# Substitutions in a minibinder against an IrrE-like protein

The target is an IrrE N-terminal-like domain-containing protein from Nocardioidaceae, possibly a single domain of it.

Target sequence: MKNTYSPWDELASLPHIDLVWERLSDRKGEYRHWEQRIALDPRMRRHQARSVLCHELRHVAACDVVTHCGRTNLLQERRADRDAARLLVDVHDLGEVVAAHGEHHPTLARDLGVSLHIVRTRLANLHPSELHYLRGRQGAIGA

Starting binder sequence: MSEEEALKIVRKAIKNVREGKKSKEDAHNELRDVIEEVVEGSKRKISDSYIQELNSLAYKAVYKGDEEALEELEEKLKAIIENQ

In silico complex, binder last:
């Protein structure tokens, strides 16, 4: 794997952001902007914890706050998901794992060290140049 | 997982970070794996608050170089294993 990004390294570079581990009723992670705090569910497996932390760090980077507008909140969540998936899954690493194991998403998630949700999000948000690269790589292997 | 095996992995991971032989993320992953294996191997249900303490100590031991957190992590892992 050539991707060297770590959300734990990113968190460590942000000394003002407090990490707490606590069970949340309806989600696995939460960024509380006014507290400068990320909460993570303590029972998450490490691939999921890594993925959810990266998602919450996208809210930190954008200075997201919960609003009274459901559409705005949904767009913030979708942007955080897309941006986290791109940070966590480099297209070249994705190409390597798909070439080795095919398109079985749970296997891809395990090999990439991310949640199944992140794999699905990455695949749903490929730039045209990335899609072209992946098709070329699979064609070369499958041909 | 035996107590000796768990503590050896934890101590080696931290030593390797201090010597520049291992990245902080790799060491953190190893500590997280030890925590998961010890908690899953326990015949007693480990409370959420205890797991949150273990996770916090692992992060501090690796990313903050916190010696007291390392010692407390070792003690808590031993306690889980010995109370099987």

All structures and effects described here are a structural model's predictions, plausible but never measured.

## Variant 1

Q: What happens with K45W in a binder loop and S56F in helix 3?

A: Predicted affinity is far lower. Lys45 and Ser56 only graze the target's Arg43 and Trp21, respectively, and the variant has no reliably modelled binding position. The bulky rings may not fit, though neither can be blamed individually.

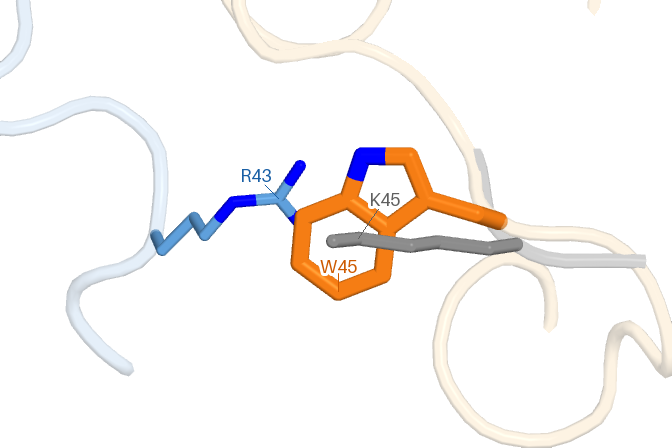
K45W beside the target's Arg43, with the old side chain gray, the new one orange and target residues blue. Only one of the repeated predictions is pictured each time, with dashes for its possible hydrogen bonds; the discussion ignores those that don't recur across predictions.

## Variant 2

Q: What does E40Q do in the binder's helix 2?

A: Predicted affinity is about the same, so the parent sequence stays. Glu40 forms a salt bridge with the target's Arg45, which neutral Gln40 hardly reaches. The binder's Glu36 also loses a hydrogen bond to the target's Arg46 backbone. Neither contact appears essential here.

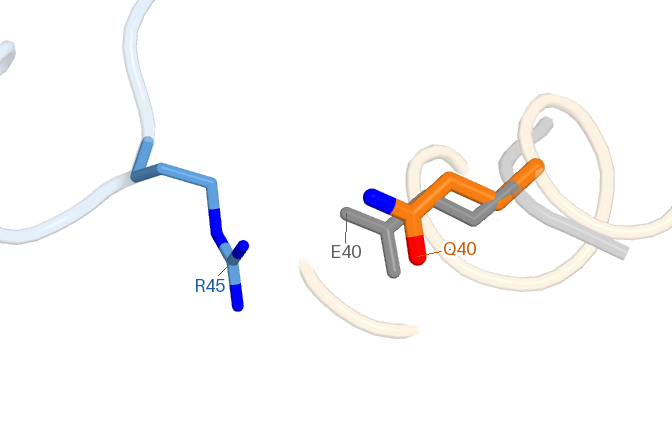
E40Q with the target's Arg45.

## Variant 3

Q: How does R32K, in helix 2, fare?

A: Predicted affinity is much lower. Arg32 lies against the target's Trp21 and Arg46 and hydrogen-bonds to its Met44 backbone, but with lysine the model cannot place the binder confidently. Lysine may keep an awkward positive charge near Arg46 without arginine's compensating contacts.

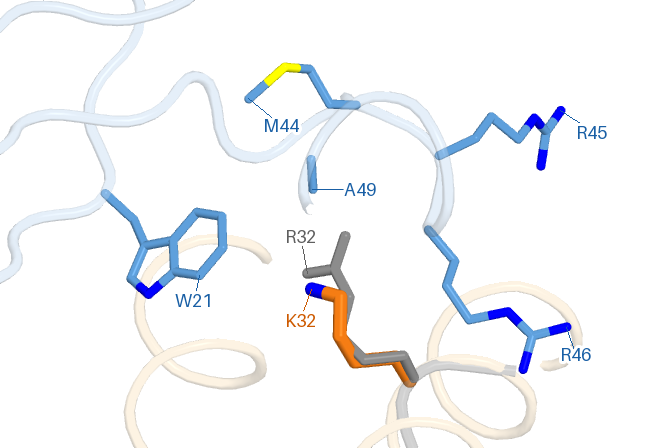
R32K among the target's Trp21, Met44, Arg45 and Arg46.

## Variant 4

Q: And R32Q at the same position?

A: Predicted affinity is higher, and this variant becomes the parent sequence. Gln32 still rests against the target's Arg46 but gives up Trp21 and Met44, while the binder's Asp48 stops packing against the target's Arg43. Removing a positive charge from beside an arginine-rich surface probably outweighs these losses, a benefit lysine cannot offer.

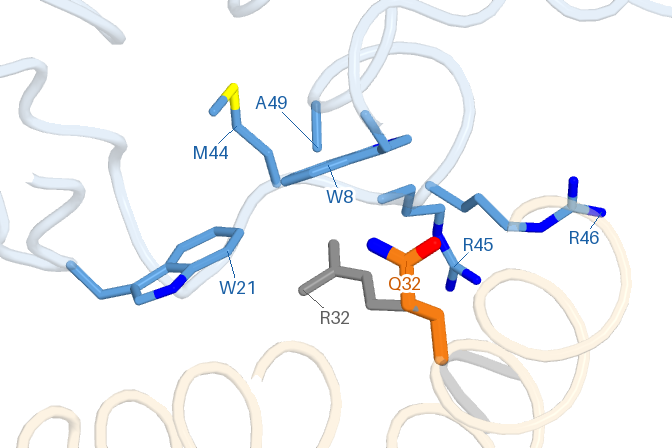
R32Q with the target's Trp21, Met44 and Arg46.

## Variant 5

Q: What is the effect of S56A in helix 3?

A: Predicted affinity hardly changes, and the substitution is not kept. Serine and alanine both just brush the target's Trp21, so the hydroxyl seems to contribute little.

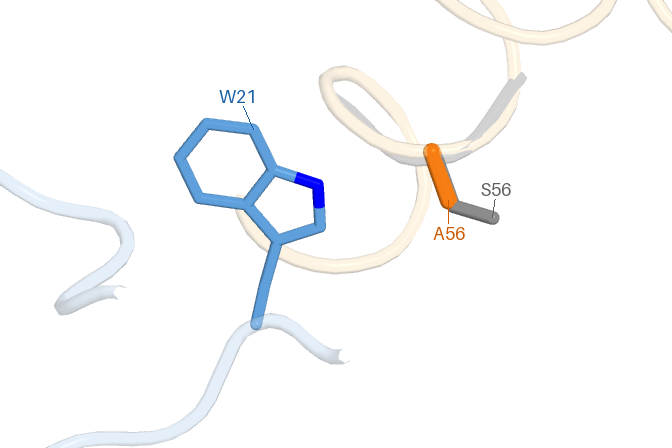
S56A next to the target's Trp21.

## Variant 6

Q: What follows from Y59F and Y63E together in helix 3?

A: The pair gives far lower predicted affinity. In the parent sequence, Tyr59 contacts the target's Trp8 and Leu11, while Tyr63 covers Trp8, Asp9 and Ala12 and hydrogen-bonds to Asp9. The variant yields no dependable complex. Y63E is the likelier cause, since it removes a ring and brings negative charge toward Asp9, but it is not tested alone.

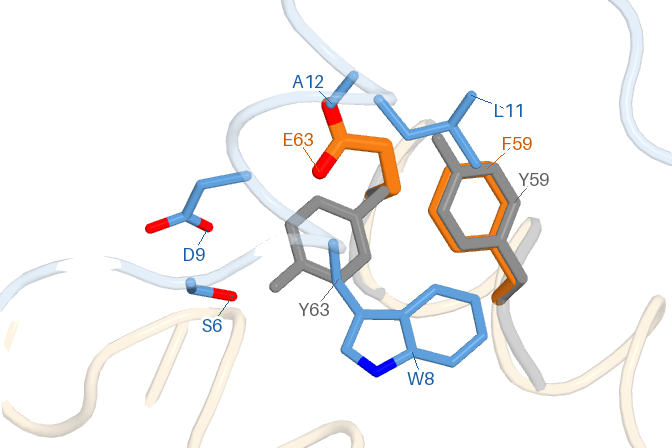
Y59F and Y63E, laid onto the earlier design's pose, with the target's Trp8, Asp9, Leu11 and Ala12.

## Variant 7

Q: How does the binder respond to E40D in helix 2 and N55D in helix 3?

A: Predicted affinity is much lower. Glu40 pairs with the target's Arg45, and Asn55 sits against its Trp21 while donating a hydrogen bond to its Pro42 backbone. With both aspartates, the binder's placement becomes uncertain. Because E40Q is tolerated, suspicion falls on Asp55, which cannot donate that bond and may bury a charge.

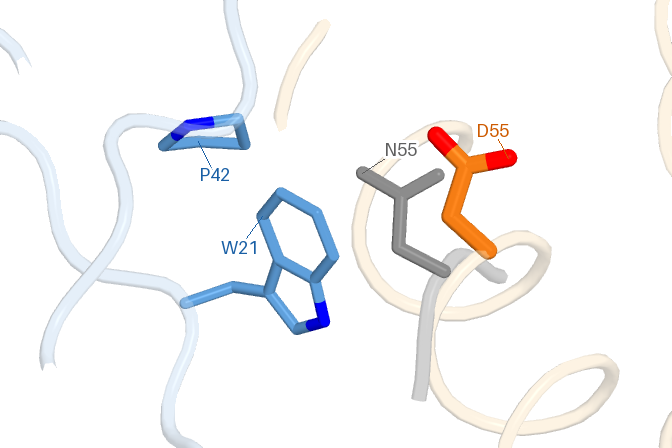
N55D with the target's Trp21 and Pro42.

## Variant 8

Q: What do N55L and Y59F do together in helix 3?

A: They give higher predicted affinity, and both enter the parent sequence. Leu55 trades asparagine's backbone hydrogen bond for packing against the target's Pro42, and retains Trp21. Phe59 keeps the target's Trp8 and Leu11 and adds Ala12. The binder's Gln52 loses a hydrogen bond to the Trp21 backbone.

Nonpolar side chains plausibly suit these nonpolar partners, though the credit cannot be divided. The result also points further toward Y63E as the problem in variant 6.

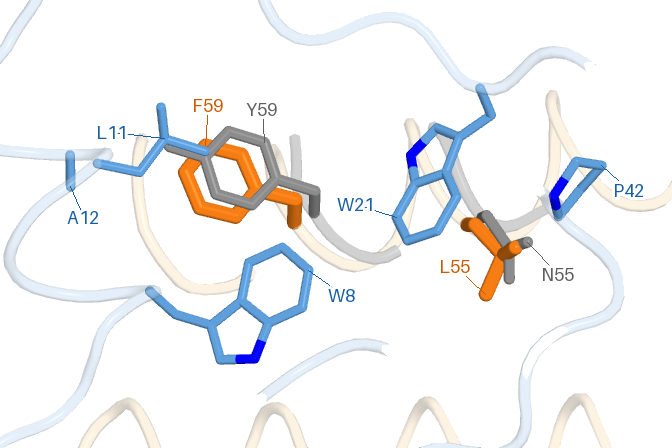
N55L and Y59F with the target's Trp8, Leu11, Ala12, Trp21 and Pro42.

## Variant 9

Q: What comes of H28M in helix 2?

A: Predicted affinity ends up far lower. His28 lies against the target's Trp8, and methionine leaves the model without a convincing binding position. A flexible chain may be a poor replacement for a flat, polar ring beside tryptophan.

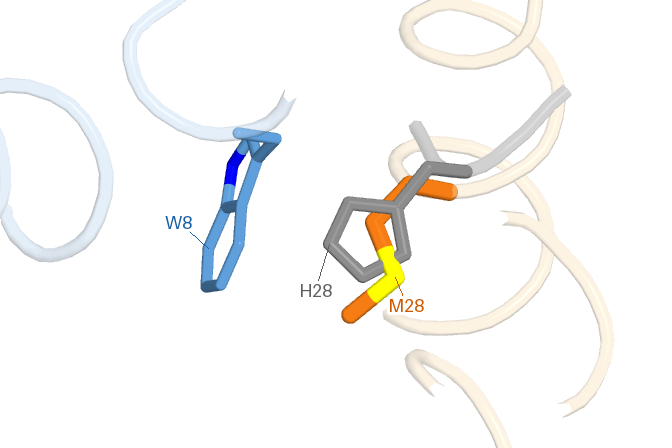
H28M beside the target's Trp8.

## Variant 10

Q: How does D48H, in helix 3, affect the design?

A: Predicted affinity is much lower. Asp48 forms a salt bridge with the target's Arg23 and touches Pro42, whereas His48 only packs against Arg23 and Arg43. Elsewhere, the binder's Gln52 regains its bond to the Trp21 backbone, and its Asp33 stops packing against Arg46. The lost charge pairing may contribute, but need not explain the whole drop.

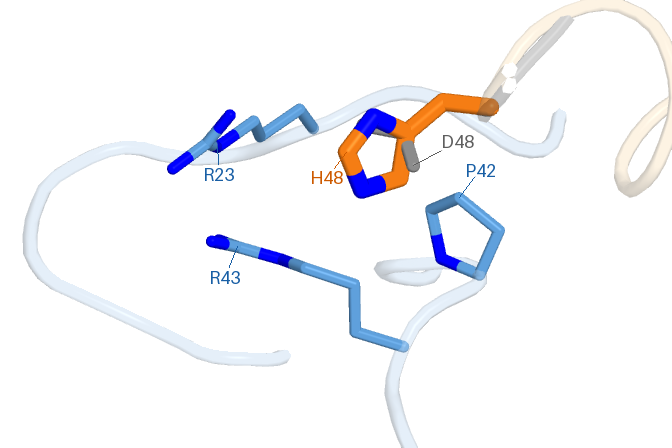
D48H with the target's Arg23, Pro42 and Arg43.

## Variant 11

Q: What does Y63F do in helix 3?

A: It leaves predicted affinity lower. Phe63 still meets the target's Trp8 and Asp9 but loses tyrosine's hydrogen bond to Asp9 and its contact with Ala12. The binder's Gln52 recovers its bond to the Trp21 backbone, apparently without compensating. Tyrosine's hydroxyl seems useful here, where it has an acidic partner.

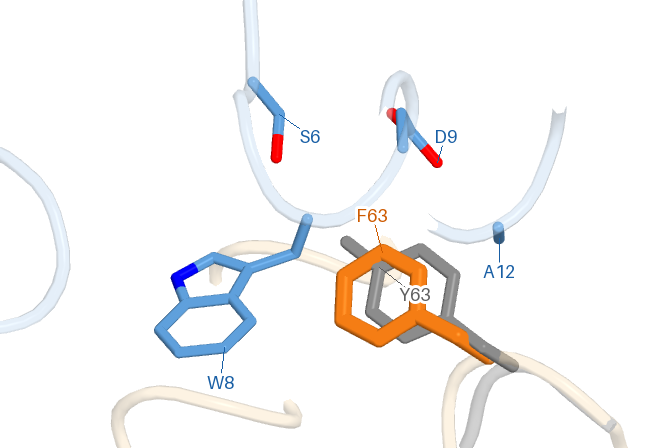
Y63F with the target's Trp8, Asp9 and Ala12.

## Variant 12

Q: What happens with E40Y in helix 2 and D48Y in helix 3?

A: Predicted affinity is roughly unchanged, and neither substitution is kept. Both positions exchange salt bridges for packing, Tyr40 against the target's Arg45 and Tyr48 against its Arg23 and Arg43. The binder's Glu36 swaps its Arg45 salt bridge for a bond to the Arg46 backbone, and its Gln52 gains contacts with Trp21 and Pro42.

Tyrosine rings can pair favorably with arginine, which may offset the lost charges. Position 48 thus need not be acidic, and the contacts alone do not explain why histidine fares so differently.

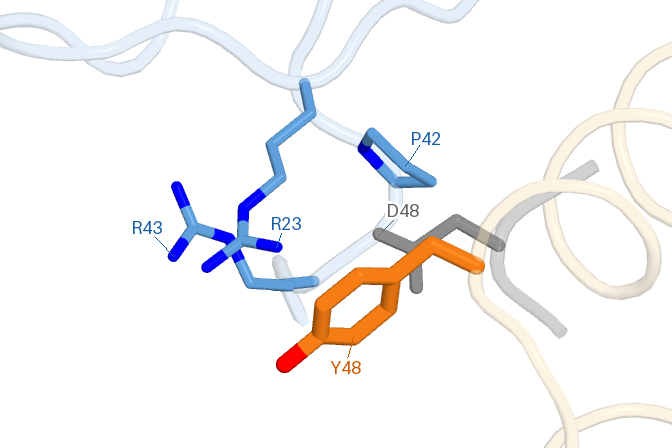
D48Y with the target's Arg23, Pro42 and Arg43.

## Variant 13

Q: What is the result of E25A in helix 2?

A: Predicted affinity stays about level, and the parent sequence is retained. Glu25 hydrogen-bonds to the target's Ser6 and forms a salt bridge with Arg50, while Ala25 only skims Ser6 and Asp9. The binder's Glu36 and Tyr63 gain bonds to the target's backbone, and its Asn29 loses packing against Arg46. Glu25's contacts appear dispensable.

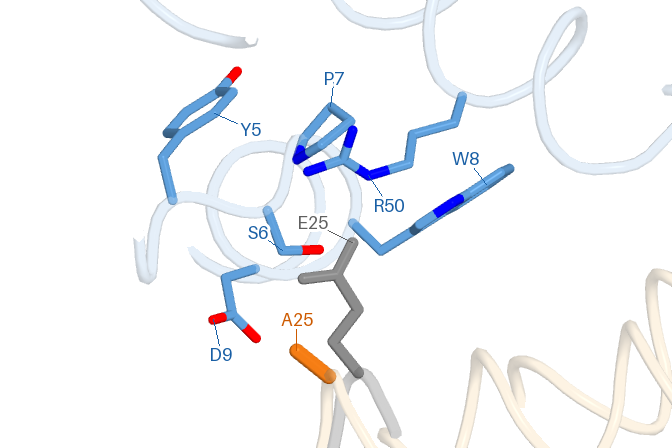
E25A with the target's Ser6, Asp9 and Arg50.

## Variant 14

Q: How does E36R, in helix 2, fare?

A: There is little change in predicted affinity, so Glu36 stays. Glutamate packs and forms a salt bridge with the target's Arg45, which Arg36 scarcely contacts. Added packing by the binder's Glu25 (against Trp8 and Arg50) and Gln52 (against Pro42) may make up the difference.

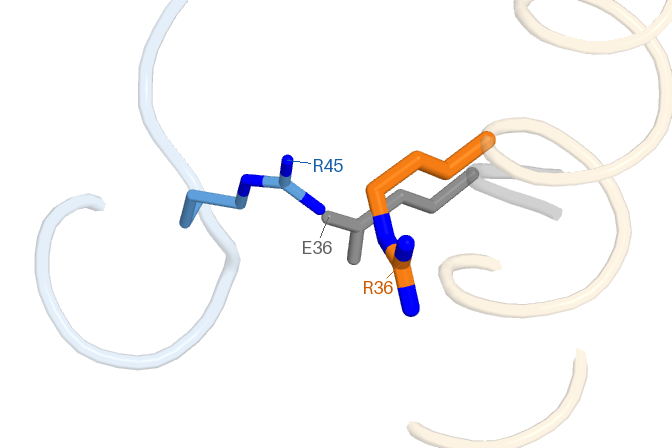
E36R beside the target's Arg45.

## Variant 15

Q: What do E25L in helix 2 and K64W in helix 3 do together?

A: Predicted affinity is far lower. Glu25 engages the target's Ser6 and Arg50, Lys64 has no lasting target contact, and the variant cannot be placed with confidence. Since E25A is tolerated, losing glutamate is unlikely to be the whole reason. Either leucine or tryptophan could be a poor fit.

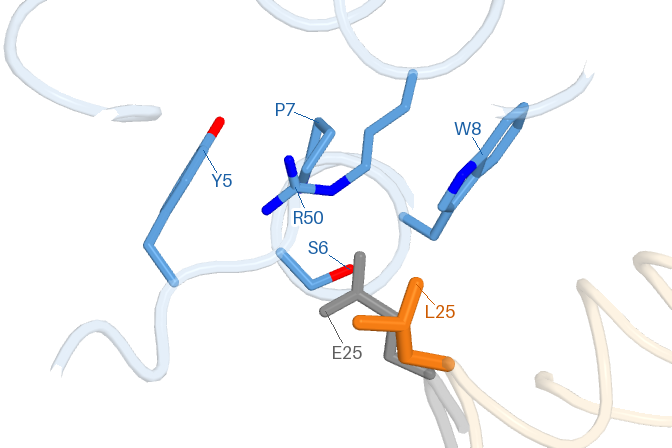
E25L with the target's Ser6, Trp8 and Arg50.

## Variant 16

Q: What is the effect of I51A in helix 3?

A: The variant has much lower predicted affinity. Ile51 rests on the target's Pro42, while Ala51 makes no persistent contact. Helix 2 contacts rearrange too: despite gains at Glu25 and Asn29, the binder's Gln32 and Asp33 stop packing against the target's Arg46. Isoleucine's nonpolar bulk probably helps seat the whole binder.

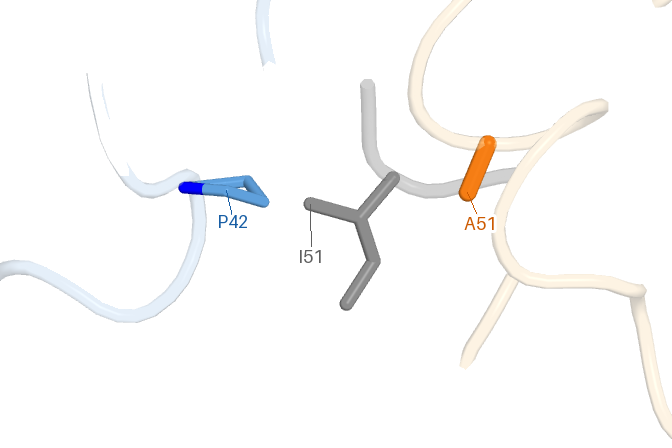
I51A next to the target's Pro42.

## Variant 17

Q: What does D33Q do in helix 2?

A: Predicted affinity is higher, making this the new parent sequence. Gln33 keeps aspartate's packing against the target's Arg46 but not its salt bridge. The binder's Glu36 takes over, gaining packing, a salt bridge and a backbone hydrogen bond with Arg46, while its Asn29 stops packing there. Arg46 may be better served by Glu36 once a competing acid is gone.

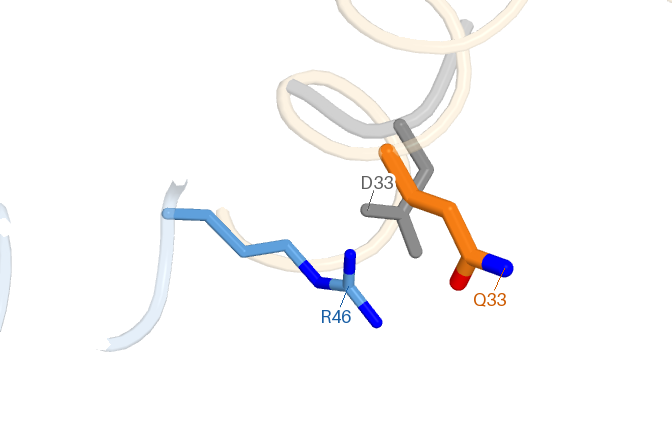
D33Q with the target's Arg46.

## Variant 18

Q: What does E36R do in the parent sequence carrying Gln33?

A: Predicted affinity is far lower. Glu36 now forms salt bridges with the target's Arg45 and Arg46. Arg36 loses them and, although it bonds to the Met44 backbone and packs against Arg45, puts positive charge close to the latter. The binder's Gln32 also loses its Arg46 contact. In variant 14, Asp33 is still there to pair with Arg46, which may explain why the same substitution is tolerated in that setting.

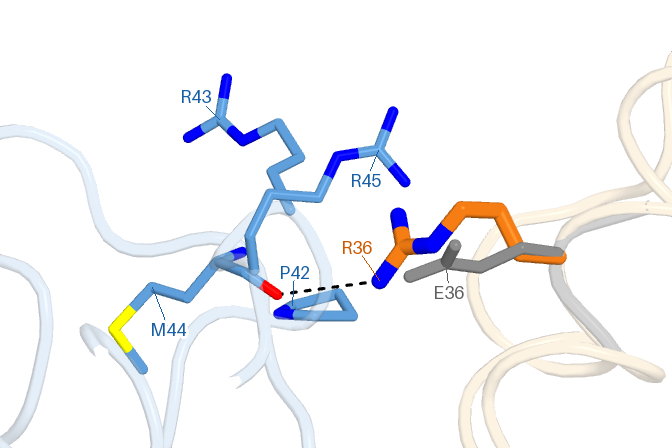
E36R with the target's Met44 and Arg45, the old binder laid onto the new pose.

## Variant 19

Q: What happens with Q33E and E36Q together in helix 2?

A: Moving the charge gives much lower predicted affinity. Glu33 adds a salt bridge to this position's packing against the target's Arg46, but Gln36 only grazes Arg45 and Arg46, both of which Glu36 holds closely. The binder's Asn29 exchanges its Arg46 hydrogen bond for packing, and its Ile51 loses contact with the target's Arg43. Net charge is unchanged, so the acid's placement seems to matter.

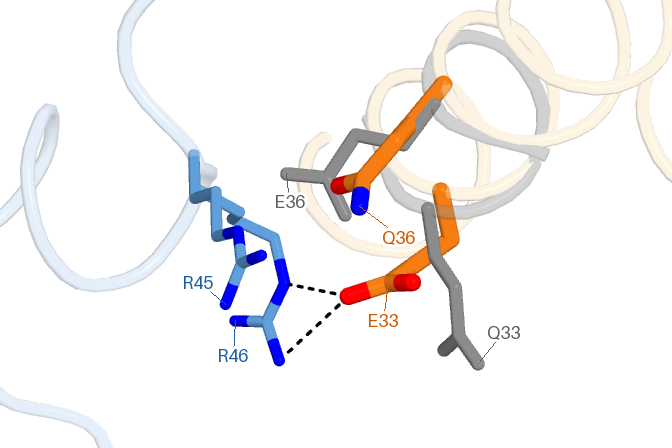
Q33E and E36Q with the target's Arg45 and Arg46.

## The resulting design

The best design is variant 17, carrying R32Q, D33Q, N55L and Y59F. Its predicted affinity is far higher than the starting binder's, and its interface is modelled with confidence.

Final binder sequence: MSEEEALKIVRKAIKNVREGKKSKEDAHNELQQVIEEVVEGSKRKISDSYIQELLSLAFKAVYKGDEEALEELEEKLKAIIENQ

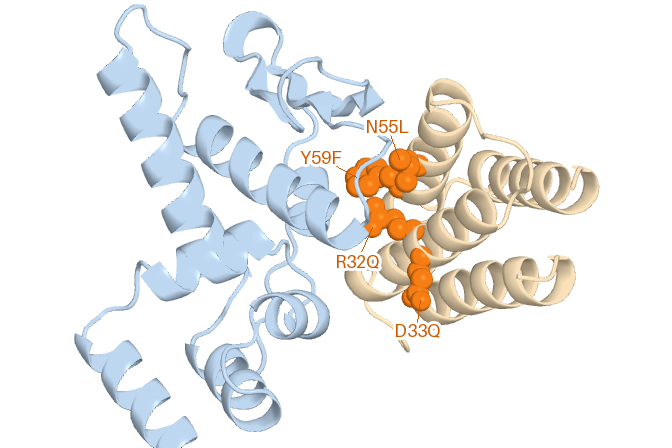
The final complex, with the target pale blue, the binder pale orange and side chains that differ from the start as orange spheres.

## What the predictions favor

Against the target's Arg45 and Arg46, the predictions favor neutral glutamines at binder positions 32 and 33, with glutamate at 36 reaching both arginines. Avoid lysine at 32 and, once 33 is neutral, avoid reversing the charge at 36 or moving it to 33.

Along helix 3, they favor nonpolar packing: Ile51 and Leu55 at the target's Pro42 and Trp21, and Phe59 at its Trp8, Leu11 and Ala12, although Leu55 and Phe59 are supported only as a pair. The binder's Tyr63 supplies a ring for Trp8 and a hydroxyl for Asp9, and its His28 also meets Trp8. Avoid alanine at 51, methionine at 28, phenylalanine at 63 and, probably, acids at 55 or 63.

The salt bridges from binder positions 25 and 40 appear optional. Asp48 suits the target's Arg23 and Arg43; tyrosine is tolerated there alongside Tyr40, but histidine is disfavored. The paired bulky substitutions at 45 and 56, and at 25 and 64, are also best avoided.